Side-chain substitutions in a minibinder against a SiaC family domain

The target is a SiaC family regulatory phosphoprotein domain-containing protein from Flavobacteriales, and the sequence shown may be one domain of it. The binder is a three-helix minibinder of 66 residues.

Target sequence: MKFHNLCIGTNGSFEVYQKITNLLGVNPNEEEGFEIWTYQVVTYEEDEYFDYINAFLNLLEPNFEKLKDLNIYQEDVTIWLFYEYEKQCSMSFNPQETKRLGESGVSLNIDCIKKEIYK

Starting binder sequence: QSLAEYLREVERRIAGTEAPEEIERAIEEFKNAVVGTHEEELQLAIKYIPLFHRRLKKRRRERRRQ

This is the structural model for those sequences.
Amino acid sequence: MKFHNLCIGTNGSFEVYQKITNLLGVNPNEEEGFEIWTYQVVTYEEDEYFDYINAFLNLLEPNFEKLKDLNIYQEDVTIWLFYEYEKQCSMSFNPQETKRLGESGVSLNIDCIKKEIYK
Amino acid sequence: QSLAEYLREVERRIAGTEAPEEIERAIEEFKNAVVGTHEEELQLAIKYIPLFHRRLKKRRRERRRQ
């Protein structure tokens, strides 16, 4: 199972949180606080590959200037992959998406979580 | 100790420290504690890891400014 998260740090304001939703045009996950705005896409092993880096950058790139108007800078934005794996955590990145990600100033964080069987 | 009780303990530990290396250590300990948990506990962990990392980034920036 893979959890692809677009995470945008806020000032904790519901107003800012709602403005991010309206700006990006996608609904964030259910949340209990407004400190992090999160849009999540989950895929399973049998699902087609989800191109999350390009999909999330497509949402972000037209909107960086408007995000700055909300006091949200590229350093507040992180793309997360949470990869729950049974035997092997395997991934690859093509040169175009790594260049695009580097130029965006947005961080990519990956957490590989081994599924333990002893439980 | 339940995962919810442990999560509250981790939140208090991170809130109570200014040292980025201690926050980083607490995050790694939390990640290791959720290995092999039920899907509900895994989804809770995935919700909080980005929040903890945001606080880590804030403490790192504060140290660099001083």

The site on the target combines a nonpolar centre with an acidic rim. Strands supply Phe3, Cys7, Trp80, Phe82 and Ile113, with Ile36 nearby. Around them lie acidic residues: Glu32, Glu35, Glu75, Asp76, Glu84 and Asp111. The loop residues Thr10 and Asn11 add polar groups and exposed backbone.

The starting binder met this surface mainly with helix 3. Its Ile46, Ile49 and Pro50 covered the nonpolar centre, with Leu42 and Leu51 to either side and His53 against Trp80. Its basic residues faced the rim: Lys47 paired with Glu32, Arg54 with Asp76, and Arg55 with Glu35. From helix 2, Lys31 paired with Asp111.

Every structure and every outcome below was computed by a model, not measured at the bench, so whether any of these proteins really binds is unknown. Each variant was compared with the parent sequence, meaning the best design up to that point.

1. The first variant carried K58Q, in helix 3 of the binder. Lys58 had no steady contact with the target. The prediction was that binding improved over the parent sequence, so Gln58 was carried forward. Gln58 made no steady contact either, and the binder's Leu51 lost its packing on the target's Glu35. The substitution removed a positive charge from a very basic helix, but the contacts do not explain the gain.

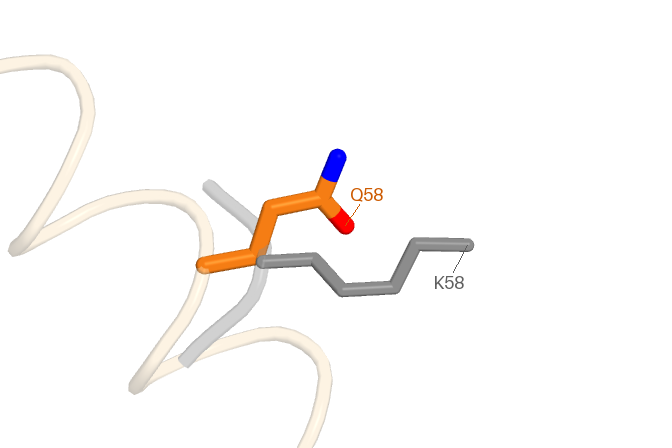
Close-up of K58Q, with the old side chain in gray and the new one in orange; no target residue is close enough to be drawn. Here and below, any dashes link polar atoms that lie close in one sampled model; the text goes by what most predictions agree on, which may be fewer bonds.

2. The second variant carried I46L, in the middle of helix 3. Ile46 packed against Phe3 and Phe82 of the target. As a result of the substitution, predicted affinity was lost, and the parent sequence kept Ile46. Leu46 still touched both phenylalanines and also reached Ile113, while the binder's Leu51 regained its contact with Glu35. Since contacts were added and none lost, they do not account for the result; the different shape of leucine may suit this spot less well.

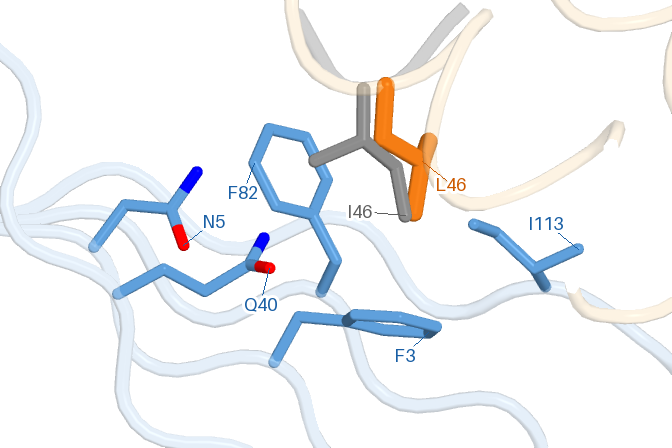
Close-up of I46L, with the target's Phe3, Asn5, Gln40, Phe82 and Ile113 drawn.

3. The third variant carried K57Y, in helix 3. The side chain of Lys57 hydrogen-bonded to the backbone of the target's Glu75. What the substitution produced, in the model's estimate, was essentially unaltered binding, and the parent sequence stayed as it was. Tyr57 made no steady contact, and the backbone of the binder's Gly36 lost its hydrogen bond to the target's Tyr118. The lysine's hydrogen bond may therefore have carried little weight in this parent.

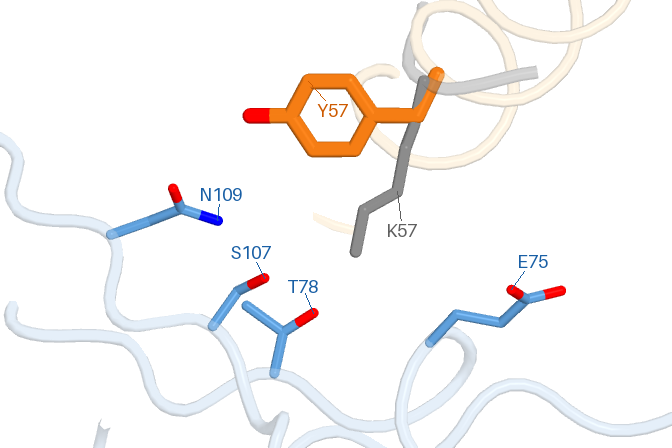
Close-up of K57Y, with the target's Glu75, Thr78, Ser107 and Asn109 drawn.

4. The fourth variant carried two substitutions, G36E in a loop of the binder and R54Y in helix 3. The backbone of Gly36 hydrogen-bonded to the target's Tyr118. Arg54 packed on Gly9 and Ile36, hydrogen-bonded to the backbone of Thr10 and formed a salt bridge with Asp76. The affinity predicted for the pair trailed that of the parent sequence, and neither substitution was kept. The model gave no dependable placement for this variant, so there are no new contacts to reason from. Because the changes came together, the loss cannot be assigned to either one.

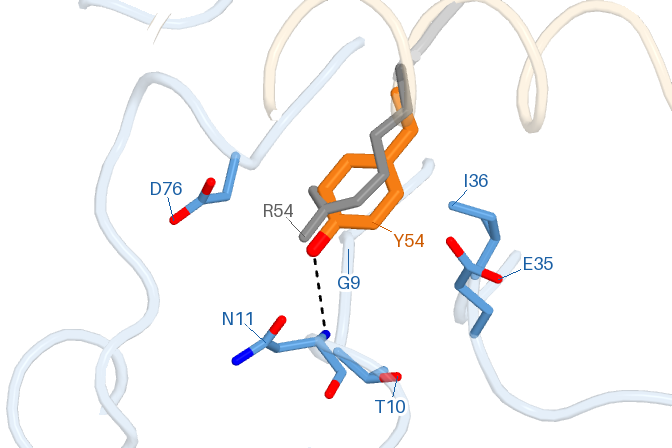
Close-up of R54Y, with the target's Gly9, Thr10, Asn11, Glu35, Ile36 and Asp76 drawn.

5. The fifth variant carried I49Y and R54Y, both in helix 3. Ile49 packed on Trp80 and Phe82 of the target, and Arg54 made the contacts just described. Relative to the parent sequence, the pair was predicted to make the binder a better binder of the target, and both tyrosines were carried forward. Tyr49 packed on Trp80 and Asp111. Tyr54 packed on Gly9, Asn11, Ile36 and Asp76 and hydrogen-bonded to the backbone of Asn11. Elsewhere on the binder, His38 gained packing on Glu116, Ala45 on Phe82, and Lys57 a hydrogen bond to Thr78, while Lys31 lost Asp111 and Gly36 lost Tyr118. Tyrosine offers both an aromatic face and a polar hydroxyl, which may suit this mixed surface, but the gain belongs to the pair.

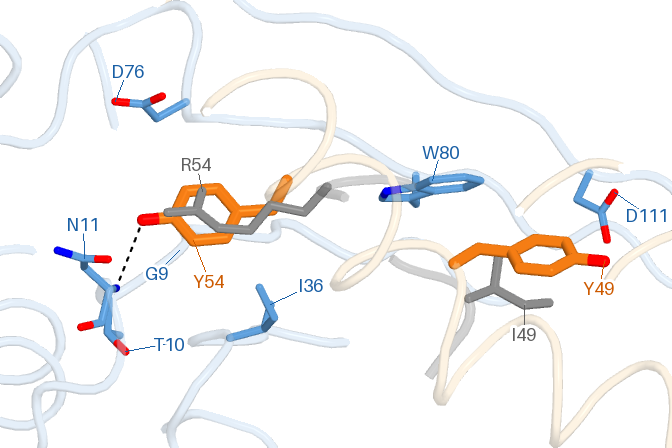
Close-up of R54Y and I49Y, with the target's Gly9, Thr10, Asn11, Ile36, Asp76, Trp80 and Asp111 drawn.

6. The sixth variant carried R55P, in helix 3. Arg55 formed a salt bridge with the target's Glu35. Binding was predicted to deteriorate greatly versus the parent sequence, which therefore kept Arg55. No trustworthy placement came with the proline, so its contacts cannot be read. Proline cannot pair with glutamate through charge and often disturbs a helix, and either effect could have contributed.

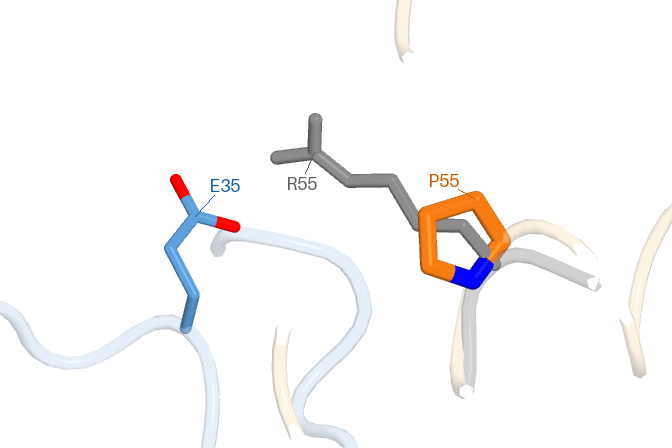
Close-up of R55P, with the target's Glu35 drawn.

7. The seventh variant carried R61K, towards the end of helix 3. Arg61 formed salt bridges with both Glu75 and Asp76 of the target. As a result of the substitution, predicted affinity was lost, and Arg61 stayed in the parent sequence. Lys61 kept the salt bridge with Glu75 and packed on it, but no longer paired with Asp76. Other binder residues shifted too: His38 gained contacts with Glu84 and Lys115, Leu42 lost Glu84, and Tyr54 lost Asn11. With so many changes at once, the contacts do not single out a cause.

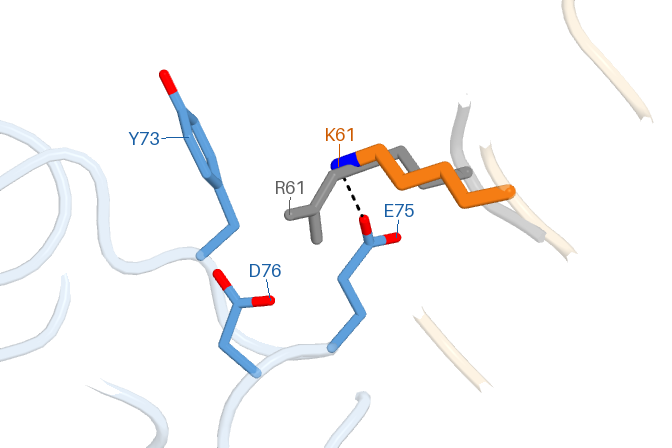
Close-up of R61K, with the target's Tyr73, Glu75 and Asp76 drawn.

8. The eighth variant carried R61G, at the same helix 3 position. Arg61 again started from its salt bridges with Glu75 and Asp76. What the substitution produced, where the target is concerned, was weaker predicted binding, and the parent sequence again kept arginine. Gly61 made no steady contact. Around it, the binder's Arg64 lost a salt bridge with Glu75, His38 its packing on Glu116, and Ala45 its packing on Phe82. Glycine has no side chain with which to reach the rim, a plausible reason for the loss.

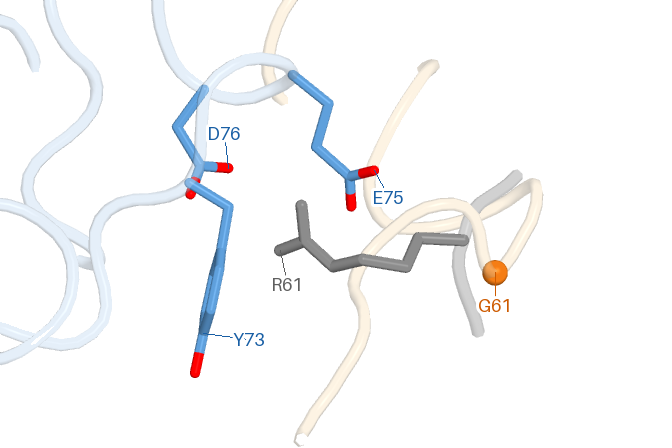
Close-up of R61G, with the target's Tyr73, Glu75 and Asp76 drawn.

9. The ninth variant carried R61I, once more replacing the arginine that paired with Glu75 and Asp76. The affinity predicted for it roughly equalled that of the parent sequence, which was left unchanged. Ile61 packed on Glu75 but formed no salt bridge. The binder's Arg64 also lost its pairing with Glu75, and Tyr54 its packing on Asn11. A positive charge at position 61 therefore does not look strictly necessary, though the contacts do not explain why isoleucine held level when lysine did not.

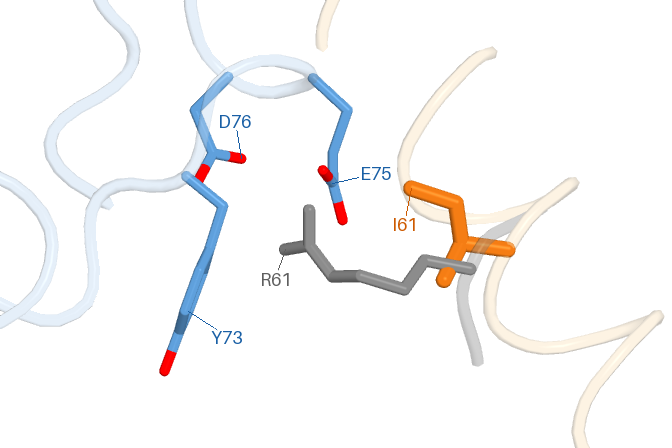
Close-up of R61I, with the target's Tyr73, Glu75 and Asp76 drawn.

10. The tenth variant carried A45P and R55Y, both in helix 3. Ala45 packed on the target's Phe82, and Arg55 formed its salt bridge with Glu35. Relative to the parent sequence, the pair was predicted to make the binder a much poorer binder of the target, and neither substitution was kept. The model again settled on no reliable placement. A proline within the helix and the loss of a positive charge facing Glu35 are both plausible causes, and this variant cannot separate them.

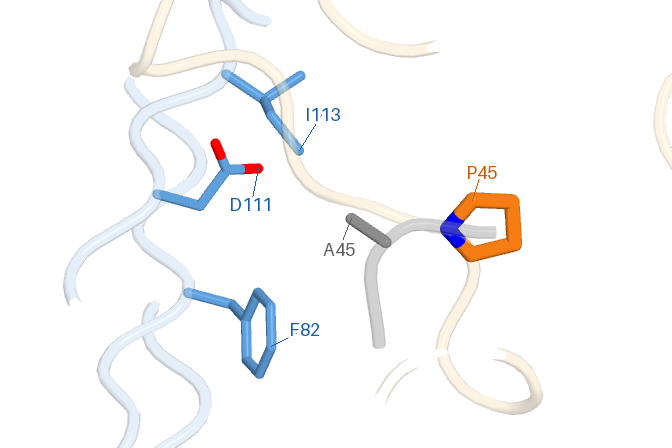
Close-up of A45P, the variant laid onto the earlier design's pose, with the target's Phe82, Asp111 and Ile113 drawn.

11. The eleventh variant carried H53T, in helix 3. His53 packed on the target's Trp80. Binding was predicted to deteriorate versus the parent sequence, which kept His53. Thr53 made only marginal contact with Trp80. Threonine is smaller and has no aromatic ring, so it probably covers the tryptophan less well.

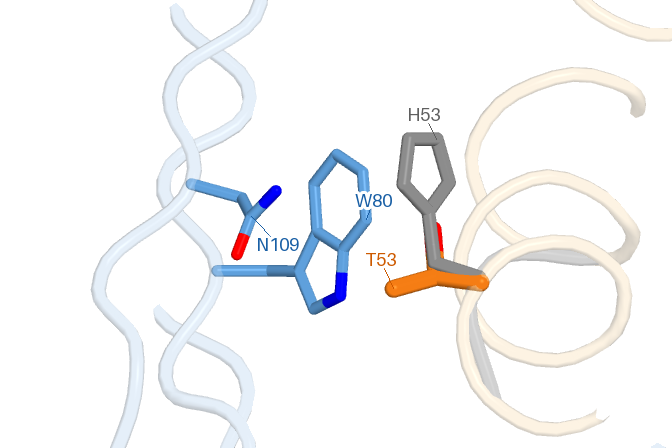
Close-up of H53T, with the target's Trp80 and Asn109 drawn.

12. The twelfth variant carried I46Y and K57H, both in helix 3. Ile46 packed on Phe3 and Phe82. Lys57 hydrogen-bonded to the backbone of Glu75 and to Thr78 and Ser107. As a result of the two substitutions, predicted affinity was lost, and both were dropped. Tyr46 kept the phenylalanines and added Glu84, whereas His57 retained only a faint contact with Glu75. On the binder, Glu39 gained Met1 and Gln43 gained Phe3, while His38, Leu42 and Ala45 each gave up a contact. The lost hydrogen bonds of Lys57 may matter, but the larger side chain at position 46 could be just as responsible.

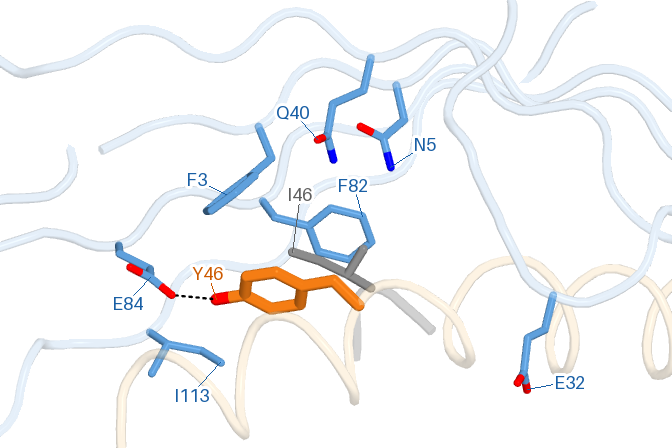
Close-up of I46Y, with the target's Phe3, Asn5, Glu32, Gln40, Phe82, Glu84 and Ile113 drawn.

13. The thirteenth variant carried I46V, at the same central position of helix 3. Ile46 packed on Phe3 and Phe82. What the substitution produced, by the model's prediction, was tighter binding, and Val46 entered the parent sequence. Val46 packed on the same two phenylalanines. The contact list is unchanged, so it does not explain the gain; a slightly smaller nonpolar side chain may simply fit better here.

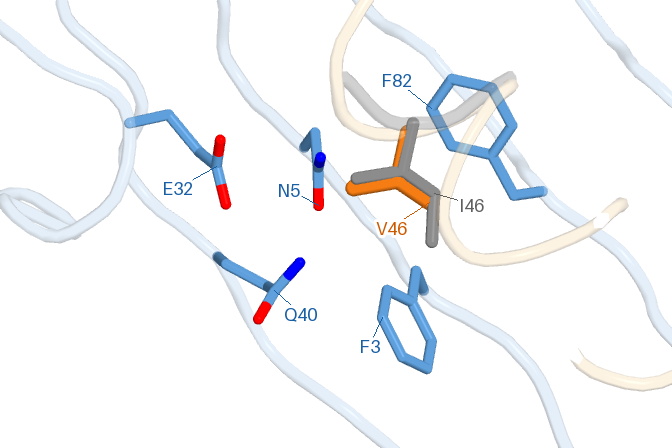
Close-up of I46V, with the target's Phe3, Asn5, Glu32, Gln40 and Phe82 drawn.

14. The fourteenth variant carried V35A, in a loop of the binder. Val35 had no steady contact with the target. The affinity predicted for the variant was about equal to that of the parent sequence, which kept valine. Ala35 made no steady contact either, which fits the lack of a clear effect.

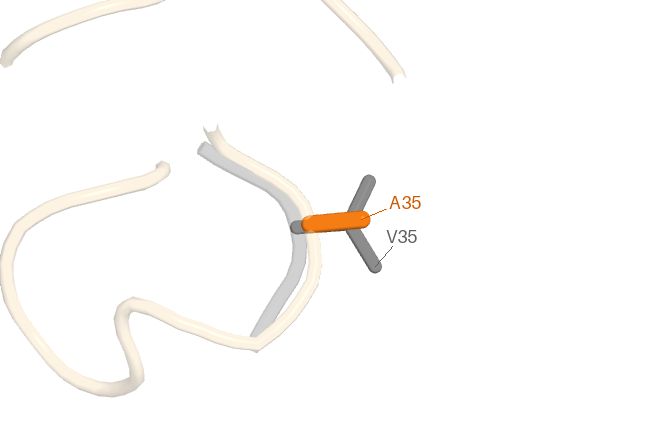
Close-up of V35A; no target residue is close enough to be drawn.

15. The fifteenth variant carried L7S, in helix 1. Leu7 made no steady contact with the target. Relative to the parent sequence, the substitution was predicted to make the binder a better binder of the target, and Ser7 was carried forward. Ser7 did not touch the target either. Elsewhere, the binder's His38 gained a hydrogen bond to Glu84 and packing on Glu84 and Lys115, while Glu41 lost its packing on Ile113. How a change in helix 1 would bring this about is not clear from the contacts.

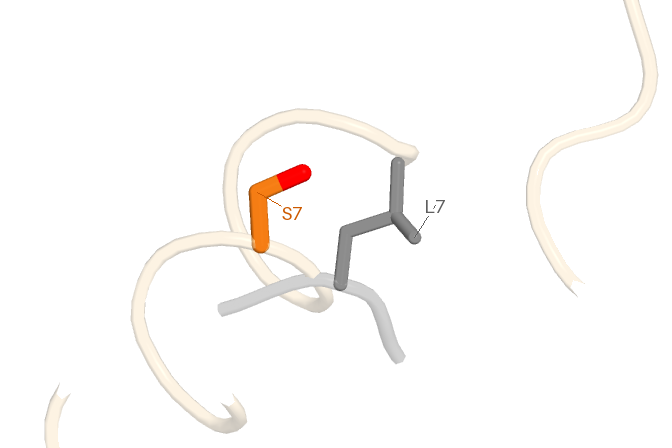
Close-up of L7S; no target residue is close enough to be drawn.

16. The sixteenth variant carried A19D, in a loop of the binder. Ala19 had no steady contact with the target. Binding was predicted to hold about steady versus the parent sequence, and Ala19 was retained. Asp19 made no steady contact, consistent with a position away from the interface.

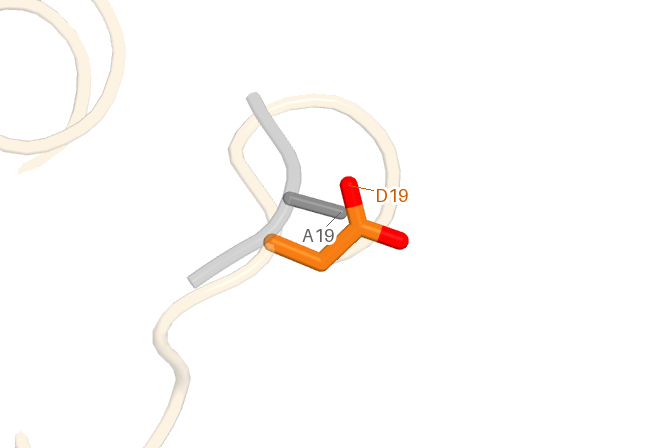
Close-up of A19D; no target residue is close enough to be drawn.

The best design overall was therefore the parent sequence left by the fifteenth variant. It carries L7S, I46V, I49Y, R54Y and K58Q, and it was predicted to bind far better than the starting binder.

Final binder sequence: QSLAEYSREVERRIAGTEAPEEIERAIEEFKNAVVGTHEEELQLAVKYYPLFHYRLKQRRRERRRQ

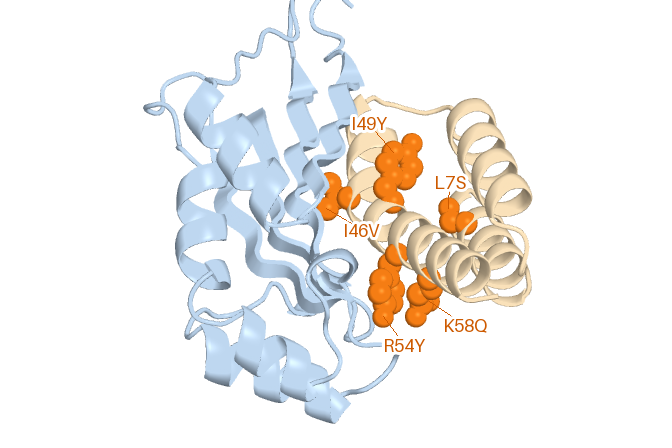
The whole final complex, with the target in pale blue, the binder in pale orange, and the side chains that differ from the start shown as orange spheres.

What does this target want from a binder? The predictions favor a helix that lays nonpolar and aromatic side chains over the strands and polar or basic ones along the rim. At the centre, position 46 faces Phe3 and Phe82 and does best with a compact, branched nonpolar residue: valine was preferred to isoleucine, and isoleucine to leucine. Tyrosine there also fared worse, but only alongside K57H. Positions 42, 45 and 50 complete the nonpolar cover, and His53 is worth keeping against Trp80, since threonine was predicted to be weaker.

Tyrosines at 49 and 54 are favored as a pair. They reach Trp80, Phe82 and Asp111 on one side and Gly9, Asn11, Ile36 and Asp76 on the other. R54Y also appeared in a losing pair with G36E, so its own value remains open.

At the acidic rim, Arg55 opposite Glu35 looks worth preserving: proline there was predicted to be far worse, as was tyrosine when combined with A45P. Arg61, near Glu75 and Asp76, was favored over lysine and glycine, yet isoleucine matched it, so charge is not the whole story. Lys57 makes several hydrogen bonds in the final model, although tyrosine held level in an earlier parent. Gln58, which began without a contact, ends with a hydrogen bond to Asn11.

The main things to avoid are proline at position 55, shortened side chains at 53 and 61, and added negative charge facing the rim. That last caution rests on general chemistry, not on an isolated test: the binder's Glu11 still sits close to the target's Glu35, a like-charge contact that could be worth relieving. Finally, L7S shows that a position away from the interface can still shift the prediction, even when the contacts do not say why.